# Designing an antibody Fv against bacterioferritin

The target is bacterioferritin from Hyphomicrobiales: MKGEDRIIERLNEALFLELGAVNQFWLHYRLLEDWGYFKLAKKEREESIEEMHHADRIIERTIFLEGHPNLQAVAPLRIGQNVKEVLESDLAGEYDARTSYKKSREICQELGGPHQLSRDPARSARLDRR

The starting Fv, numbered sequentially along each chain: VH: EVQLQQSGPELVRPGASMKISCKASGYTFTSYRMNWVKQSHGKNLEWIGLIKPRNGGTSYNQKFKGKATLTVDKSSSTAYMELLSLTSEDSAVYYCARLSYSPDSDYAGVYWGQGTTLTVSS VL: QAVVTQESALTTSPGETVTLTCRSSTGADLEIIDVNWVQEKPDHLFTGLIGGTSNRNPGVPARFSGSLIGDKAALTITGAQTEDEAIYFCALEDGNVSVFGGGTKLTVL

Computed backbone of the complex, before any changes:
């Protein structure tokens, strides 16, 4: 199935953010583990794995729409120097993802057709960390 | 089965140094931190410090900086604590302990050595 | 340095439910840090019971459970037995630092 160029662009923007999140959560996991905060480290590891699943679904959808997934573009990481900064950086990433999702929904509505995007990256676990 | 086997009791003179060993078995030594604990008369427990066997990284209770030095020998799965400039206040029972740690998000149990009695006497 | 407070002594009877508590003087966030519980019997026999706040060691009876209650960590013995008479210590692992409580002497009559 051949997708609209704007839809492929939105899929690659989502992928850019998801791959950044994968790397950020994984490094935060190892830092928290080294600092001895094992409950938080476990949560960060689980979040990183979940973001990789989200990235995988985006890649699959992009291929189905005959687009080219861009795995070489990765969003800049926001790495905390302590527990508080780790949690703040994770929250900032959630807001960036919300903003991107809103823009993608608007583009789908302008096109007047069925949604071609994955619209459900799971986000509930991030809210519990505050 | 996880075991922490400590070296036997020691009687030493003031001013000496001594080294206590803790041999670990039944688990992957480099995957878990090793803690050291002092039990004085009156049964109080004081955390001395920990060592991460994989890279030798340590963290010490401020009270024991300059008193205790923690090392490992990875090839023998053995942790060591050296106590310096001994006084009668160092007379106690000392334990190695693997406290809680969850590599790869799996919980592993808490295990203690049998203890090493140190008596500092003139 | 943080001070960790436990009840100095508690008395219970066989079959009763008893709860031992553990609190930090600094108000450390127990949702973030790990709590360990260890049992001491004569002569200096230490047995790990609970790690990671709520995870029982292999072989520890199911009557032992760990939890958080308000600003305290709790060790609950549901249906205490005479062999549970011992001293119980908690340890708070706050990052790369651990602090032990003063211990609770549990008497089972």
């Amino acid at each position: 199935m051949k997708g609209e160029d704007r839809i492929i662009e939105r899929l690659n923007e989502a992928l850019f953010l998801e791959l950044g999140a994968v790397n950020q959560f994984w490094l935060h996991y190892r830092l928290l583990e080294d600092w001895g905060y094992f409950k938080l480290a476990k949560k960060e590891r689980e979040e990183s794995i979940e973001e990789m699943h989200h990235a995988d679904r985006i890649i699959e959808r992009t291929i189905f729409l005959e687009g080219h997934p861009n795995l070489q573009a990765v969003a800049p990481l926001r790495i905390g120097q302590n527990v508080k900064e780790v949690l703040e950086s994770d929250l900032a990433g959630e807001y960036d993802a919300r903003t991107s999702y809103k823009k993608s929904r608007e583009i789908c509505q302008e096109l007047g057709g069925p949604h071609q995007l994955s619209r459900d990256p799971a986000r509930s676990a991030r809210l519990d960390r505050r | 089965e996880v075991q922490l086997q400590q070296s036997g009791p020691e009687l030493v003179r003031p001013g000496a140094s001594m080294k206590i060993s803790c041999k670990a078995s039944g688990y992957t030594f480099t995957s878990y931190r090793m803690n050291w604990v002092k039990q004085s008369h009156g049964k109080n427990l004081e955390w001395i410090g920990l060592i991460k066997p994989r890279n030798g990284g340590t963290s010490y209770n401020q009270k024991f900086k300059g008193k205790a030095t923690l090392t490992v020998d990875k090839s023998s799965s053995t942790a060591y604590m050296e106590l310096l400039s001994l006084t009668s206040e160092d007379s106690a029972v000392y334990y190695c302990a693997r406290l809680s740690y969850s590599p790869d998000s799996d919980y592993a149990g808490v295990y203690w050595g049998q203890g090493t009695t140190l008596t500092v006497s003139s | 340095q943080a001070v960790v407070t436990q009840e100095s002594a508690l008395t219970t009877s066989p079959g009763e439910t008893v709860t031992l508590t553990c609190r930090s003087s600094t108000g450390a966030d127990l949702e973030i840090i790990d709590v360990n519980w260890v049992q001491e019997k004569p002569d200096h026999l230490f047995t790990g019971l609970i790690g990671g706040t709520s995870n029982r060691n292999p072989g520890v009876p199911a009557r032992f459970s760990g939890s958080l209650i308000g600003d305290k960590a709790a060790l609950t013995i549901t249906g205490a037995q005479t062999e549970d008479e011992a001293i119980y210590f908690c340890a708070l692992e706050d990052g790369n630092v651990s602090v032990f409580g003063g211990g609770t002497k549990l008497t089972v009559l």

Every structure and outcome here is a computed prediction, untested by experiment.

1. Heavy-chain Ser100, in CDR-H3, only grazes target Phe38. What does Ser100Trp do to affinity? Prediction: it raises it. Trp100 rests against target Phe38, Lys39 and Lys42, and heavy-chain Pro103 now meets target Tyr29. The broad indole probably covers an aromatic ring and lysine stems that serine is too small to cover. This becomes the best design so far.

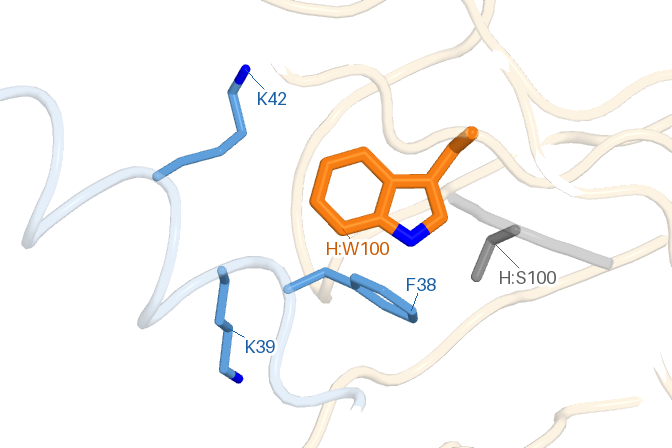
Heavy-chain Ser100Trp beside target Phe38, Lys39 and Lys42, with the old side chain gray, the new one orange and target residues blue. Each close-up shows one of several predicted models, with close polar atoms joined by dashes; only those that persist from model to model count as bonds in the text.

2. Light-chain Thr53, in CDR-L2, hydrogen-bonds to target Lys39, and Asp94, in CDR-L3, to target Tyr37. Does Thr53Ser + Asp94Leu weaken binding? Prediction: yes, it does. Ser53 keeps the hydrogen bond and lies against Lys39, but Leu94 finds no lasting contact. Losing the bond to Tyr37 is the likelier cost, although the changes are not tested separately. Both are dropped.

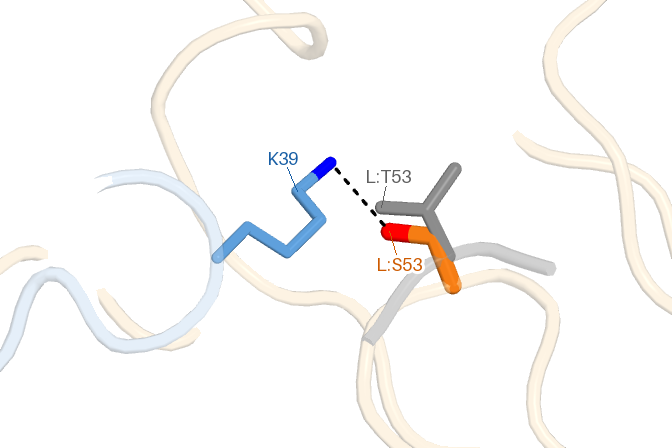
Light-chain Thr53Ser beside target Lys39.

3. Light-chain Leu30, in CDR-L1, hydrogen-bonds through its backbone to target Lys39. Is binding up, down or flat after Leu30Gln? Prediction: sharply down. The complex cannot be modelled reliably, so contacts offer no explanation. Glutamine has the same backbone atoms, which suggests that a hydrophobic side chain may help hold the loop in shape. Leucine stays.

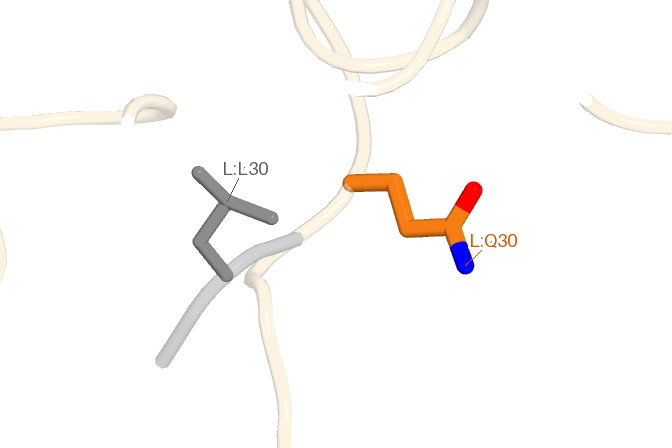
Light-chain Leu30Gln overlaid on the earlier design's pose, with no target residue near enough to draw.

4. Heavy-chain Asp104, in CDR-H3, has no stable target contact, while light-chain Asn96, in CDR-L3, hydrogen-bonds to the backbone of target Asp34. Does heavy-chain Asp104Glu + light-chain Asn96Gln make a better binder? Prediction: no, a worse one. Glu104 still has no partner and Gln96 keeps the bond, so the contacts do not explain the decline. The longer amide may fit less comfortably, but either change could be responsible. The pair is set aside.

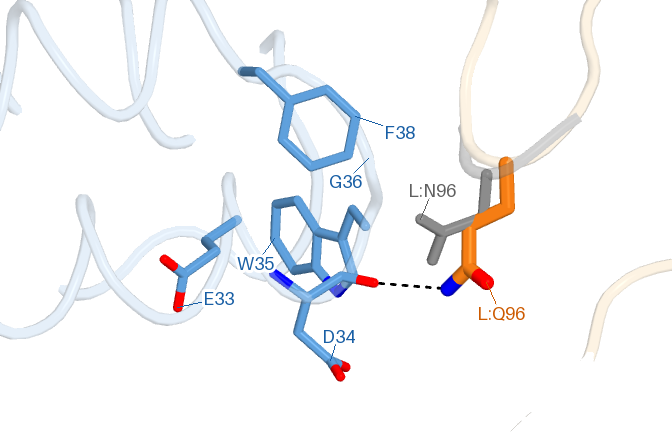
Light-chain Asn96Gln with target Glu33, Asp34, Trp35, Gly36 and Phe38.

5. Light-chain Asn96 thus still holds the backbone of target Asp34. Does Asn96Arg undermine the best design so far? Prediction: yes, it weakens binding. Arg96 leans on target Trp35 and gives up the hydrogen bond, forming no salt bridge with the nearby acids. Together with the glutamine result, this suggests that the site suits a short polar side chain. Asparagine remains.

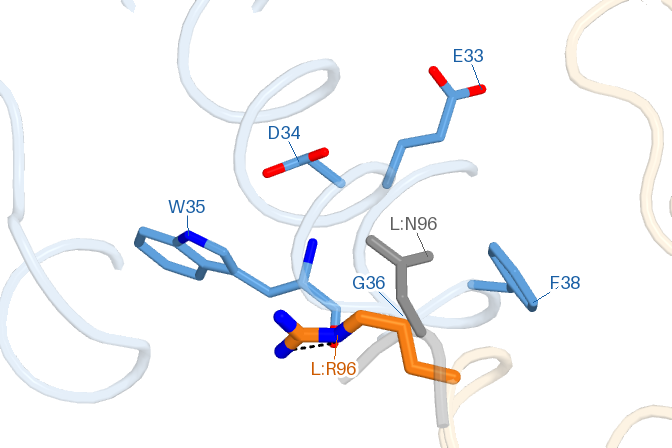
Light-chain Asn96Arg with target Glu33, Asp34, Trp35, Gly36 and Phe38.

6. Heavy-chain Leu99 sits against target Phe38, and Pro103 contacts target Tyr29 and hydrogen-bonds through its backbone to target Arg45. Light-chain Gly95 skims target Trp35, Gly36 and Tyr37. What does heavy-chain Leu99Phe + heavy-chain Pro103Tyr + light-chain Gly95Ile do to affinity? Prediction: nothing meaningful; it holds steady. Phe99 loses Phe38, and Tyr103 only rests on Arg45. Ile95, however, fits against Trp35 and Tyr37 and makes a backbone hydrogen bond to Tyr37, while heavy-chain Ser102 settles onto target Phe38 and Lys42. Gains and losses plausibly cancel, and none of the changes is kept.

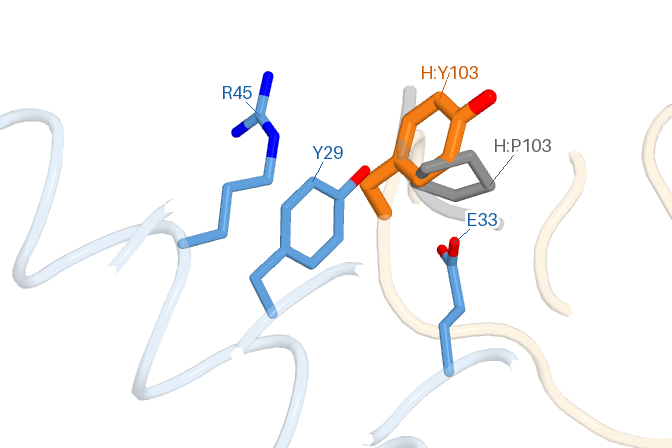
Heavy-chain Pro103Tyr with target Tyr29, Glu33 and Arg45.

7. Heavy-chain Ser102 brushes target Lys42, and light-chain Glu31, in CDR-L1, brushes target Lys39 and Leu40. Does heavy-chain Ser102Trp + light-chain Glu31Tyr weaken binding? Prediction: yes, severely. No dependable binding arrangement emerges. Tryptophan may crowd the target helix, or removing an acid beside a lysine-rich surface may hurt, but the effects cannot be separated. Both changes are discarded.

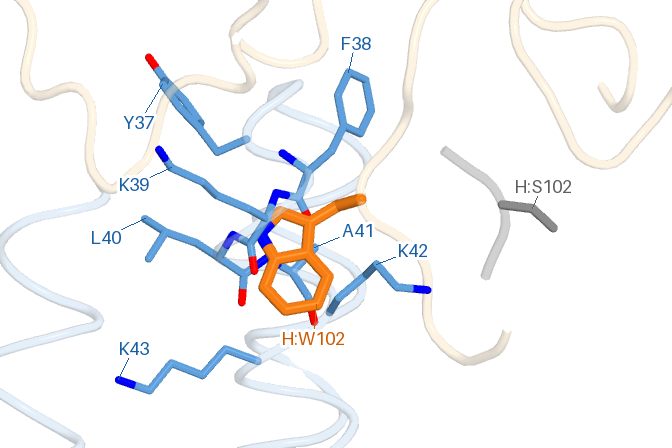
Heavy-chain Ser102Trp overlaid on the earlier design's pose, with target residues Tyr37 through Lys43.

8. Heavy-chain Leu99 touches target Phe38, while Tyr101 hydrogen-bonds to target Glu33 and lies against Glu33, Phe38 and Lys42. Light-chain Leu30 has its backbone bond to target Lys39. Is binding up, down or flat after heavy-chain Leu99Ile + heavy-chain Tyr101Trp + light-chain Leu30Phe? Prediction: down. Ile99 loses its contact, Trp101 hardly reaches Phe38, and heavy-chain Trp100 comes away from target Lys39 and Lys42. Phe30 preserves the backbone bond, and light-chain Glu31 gains a salt bridge to target Lys43. Looser CDR-H3 packing seems the main cost, though no individual change can be blamed. None is carried forward.

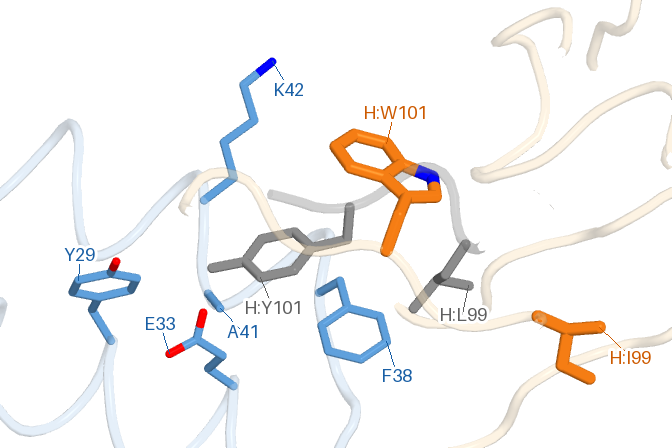
Heavy-chain Tyr101Trp + Leu99Ile with target Tyr29, Glu33, Phe38, Ala41 and Lys42.

9. Heavy-chain Ser102 lightly touches target Lys42, Pro103 engages target Tyr29 and Arg45, and light-chain Thr53 hydrogen-bonds to target Lys39. Does heavy-chain Ser102Asp + heavy-chain Pro103Asp + light-chain Thr53Asp make a better binder? Prediction: no, a worse one. Asp102 forms a salt bridge with Lys42 and Asp53 with Lys39, but Asp103 holds nothing, and heavy-chain Trp100 slips off both lysines. Exposed charge pairs compete with water and probably cannot repay the lost packing. These changes are left behind.

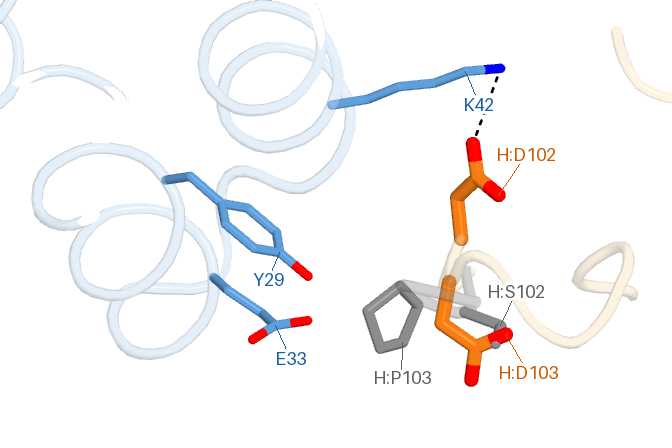
Heavy-chain Pro103Asp + Ser102Asp with target Tyr29, Glu33 and Lys42.

10. Heavy-chain Asp104 and Asp106, both in CDR-H3, lack stable target contacts, and light-chain Glu93, in CDR-L3, grazes target Gly36 and Phe38. Does heavy-chain Asp104Glu + heavy-chain Asp106Ser + light-chain Glu93Gln undermine the best design so far? Prediction: no, it builds on it with stronger binding. Glu104 lies along target Arg45 and forms a salt bridge with it, Gln93 rests on Phe38, and Ser106 stays free. Heavy-chain Pro103 shifts from target Tyr29 to Lys42. Glutamate's extra reach may help, and a neutral amide should be easier than an acid to bury beside Phe38. Yet Glu104 made no such bridge in design 4, so the credit belongs to the combination, which becomes the best design so far.

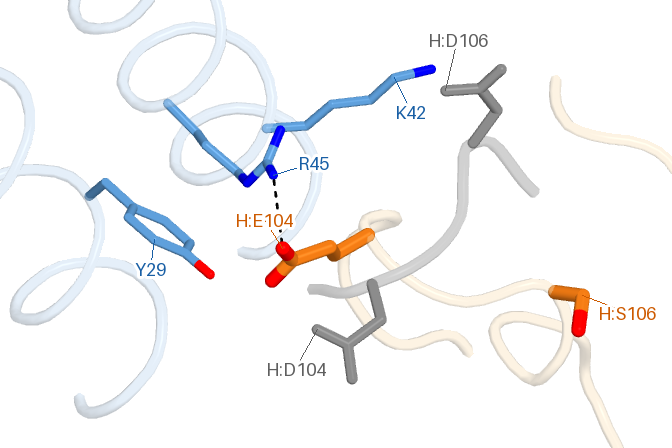
Heavy-chain Asp104Glu + Asp106Ser with target Tyr29, Lys42 and Arg45.

11. Heavy-chain Tyr107, in CDR-H3, makes no sustained contact with the target. What does Tyr107Ile do to affinity? Prediction: it leaves it about the same. Ile107 does not engage the target either, so the position probably contributes little directly. Tyrosine is retained.

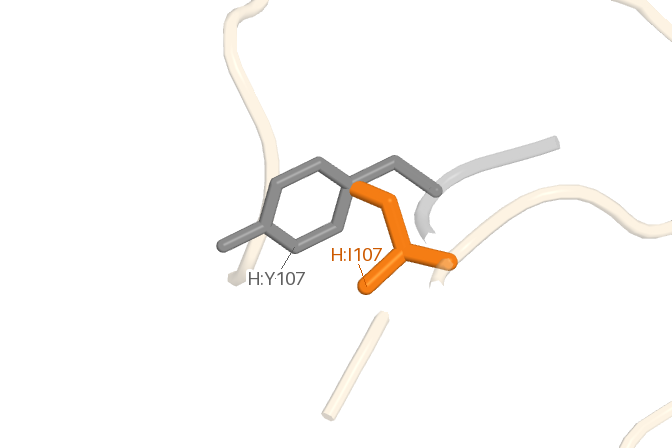
Heavy-chain Tyr107Ile, with no target residue near enough to draw.

12. Light-chain Asp34, in CDR-L1, touches target Phe38 and Lys39 and hydrogen-bonds to the backbone of both. Does Asp34Ile weaken binding? Prediction: yes, greatly. Ile34 still touches both residues but cannot make those bonds. Light-chain Gln93 also loses Phe38, and new heavy-chain hydrogen bonds to the backbone of target Glu33 and Asp34 do not compensate. The carboxylate probably satisfies exposed backbone NH groups at the start of a target helix, which a hydrocarbon would cover without pairing. Aspartate stays.

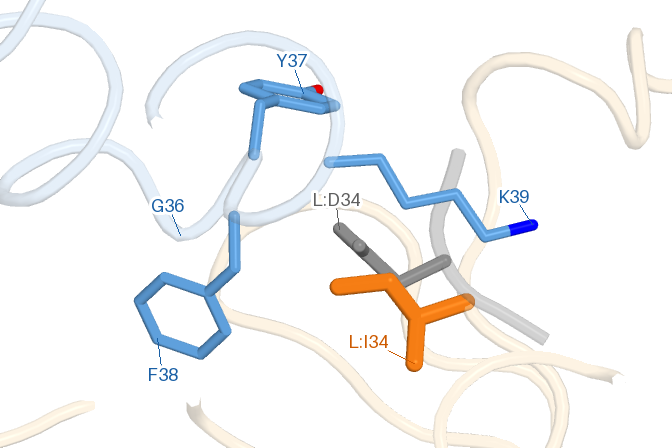
Light-chain Asp34Ile with target Gly36, Tyr37, Phe38 and Lys39.

13. Heavy-chain Ser106 and Gly109, both in CDR-H3, have no lasting hold on the target. Is binding up, down or flat after Ser106Asp + Gly109Ser? Prediction: up. The restored Asp106 now rests against target Lys42 and forms a salt bridge with it, while Ser109 makes no contact. Heavy-chain Trp100 trades target Lys39 for Glu33, and Tyr101 picks up Lys39. Asp106 had no partner earlier, so Ser109 or the changes kept from design 10 may help position it. This becomes the best design so far.

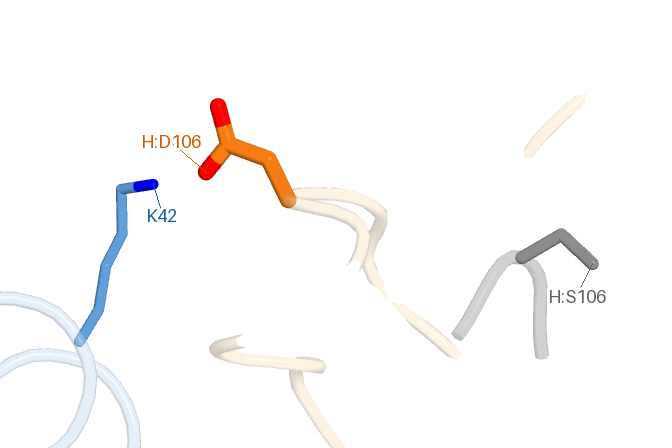
Heavy-chain Ser106Asp beside target Lys42, with the old binder overlaid on the new pose.

14. Light-chain Asp34 bonds to the backbone of target Phe38 and Lys39, and light-chain Asp94 hydrogen-bonds to target Tyr37. Does Asp34Leu + Asp94Phe make a better binder? Prediction: no, a far worse one. Leu34 touches Phe38 and Lys39 without bonding to them, and Phe94 has no stable contact. Design 12 suggests that losing Asp34 could suffice, while design 2 hints at a further cost from losing Asp94. Both aspartates stay.

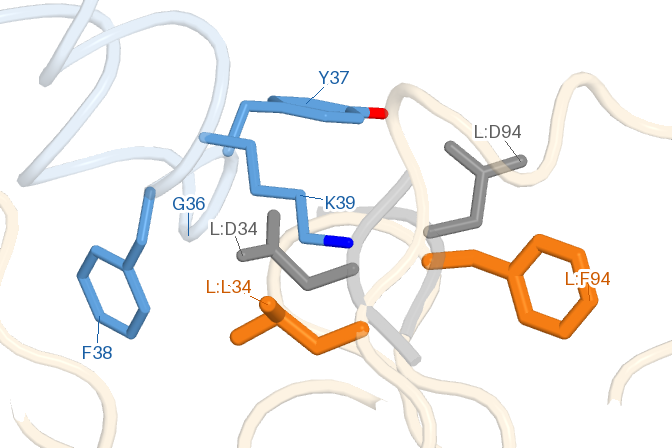
Light-chain Asp34Leu + Asp94Phe with target Gly36, Tyr37, Phe38 and Lys39.

Design 13 is the best overall, with a confidently modelled interface and far stronger predicted binding than the start. It carries heavy-chain Ser100Trp + Asp104Glu + Gly109Ser and light-chain Glu93Gln.

Its sequence is: VH: EVQLQQSGPELVRPGASMKISCKASGYTFTSYRMNWVKQSHGKNLEWIGLIKPRNGGTSYNQKFKGKATLTVDKSSSTAYMELLSLTSEDSAVYYCARLWYSPESDYASVYWGQGTTLTVSS VL: QAVVTQESALTTSPGETVTLTCRSSTGADLEIIDVNWVQEKPDHLFTGLIGGTSNRNPGVPARFSGSLIGDKAALTITGAQTEDEAIYFCALQDGNVSVFGGGTKLTVL

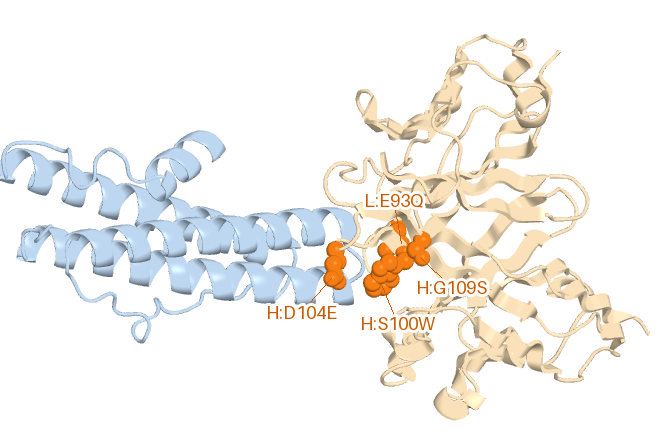
The final complex, with the target pale blue, the binder pale orange and side chains that differ from the start as orange spheres.

The predictions favor a binder that packs around target Phe38 and Lys42 and hydrogen-bonds to the stretch from target Asp34 to Lys39. On the heavy chain, that means aromatic Trp100 and Tyr101 over Phe38, compact Pro103 against target Tyr29, Ala41 and Lys42, and acids at 104 and 106 beside target Arg45 and Lys42. Heavy-chain Arg33 and Lys52 bond to the backbone of target Asp34, and Lys52 also pairs with its charge.

On the light chain, the clearest preference is for Asp34, bonded to the backbone of target Phe38 and Lys39. The predictions also favor keeping hydrophobic Leu30 and short, polar Asn96, with less direct support for Asp94 at target Tyr37 and neutral Gln93 at Phe38. They argue against swapping the aspartates for hydrophobic residues, lengthening light-chain residue 96, combining bulky aromatics at heavy-chain 102 and light-chain 31, or adding salt bridges at the expense of CDR-H3 packing.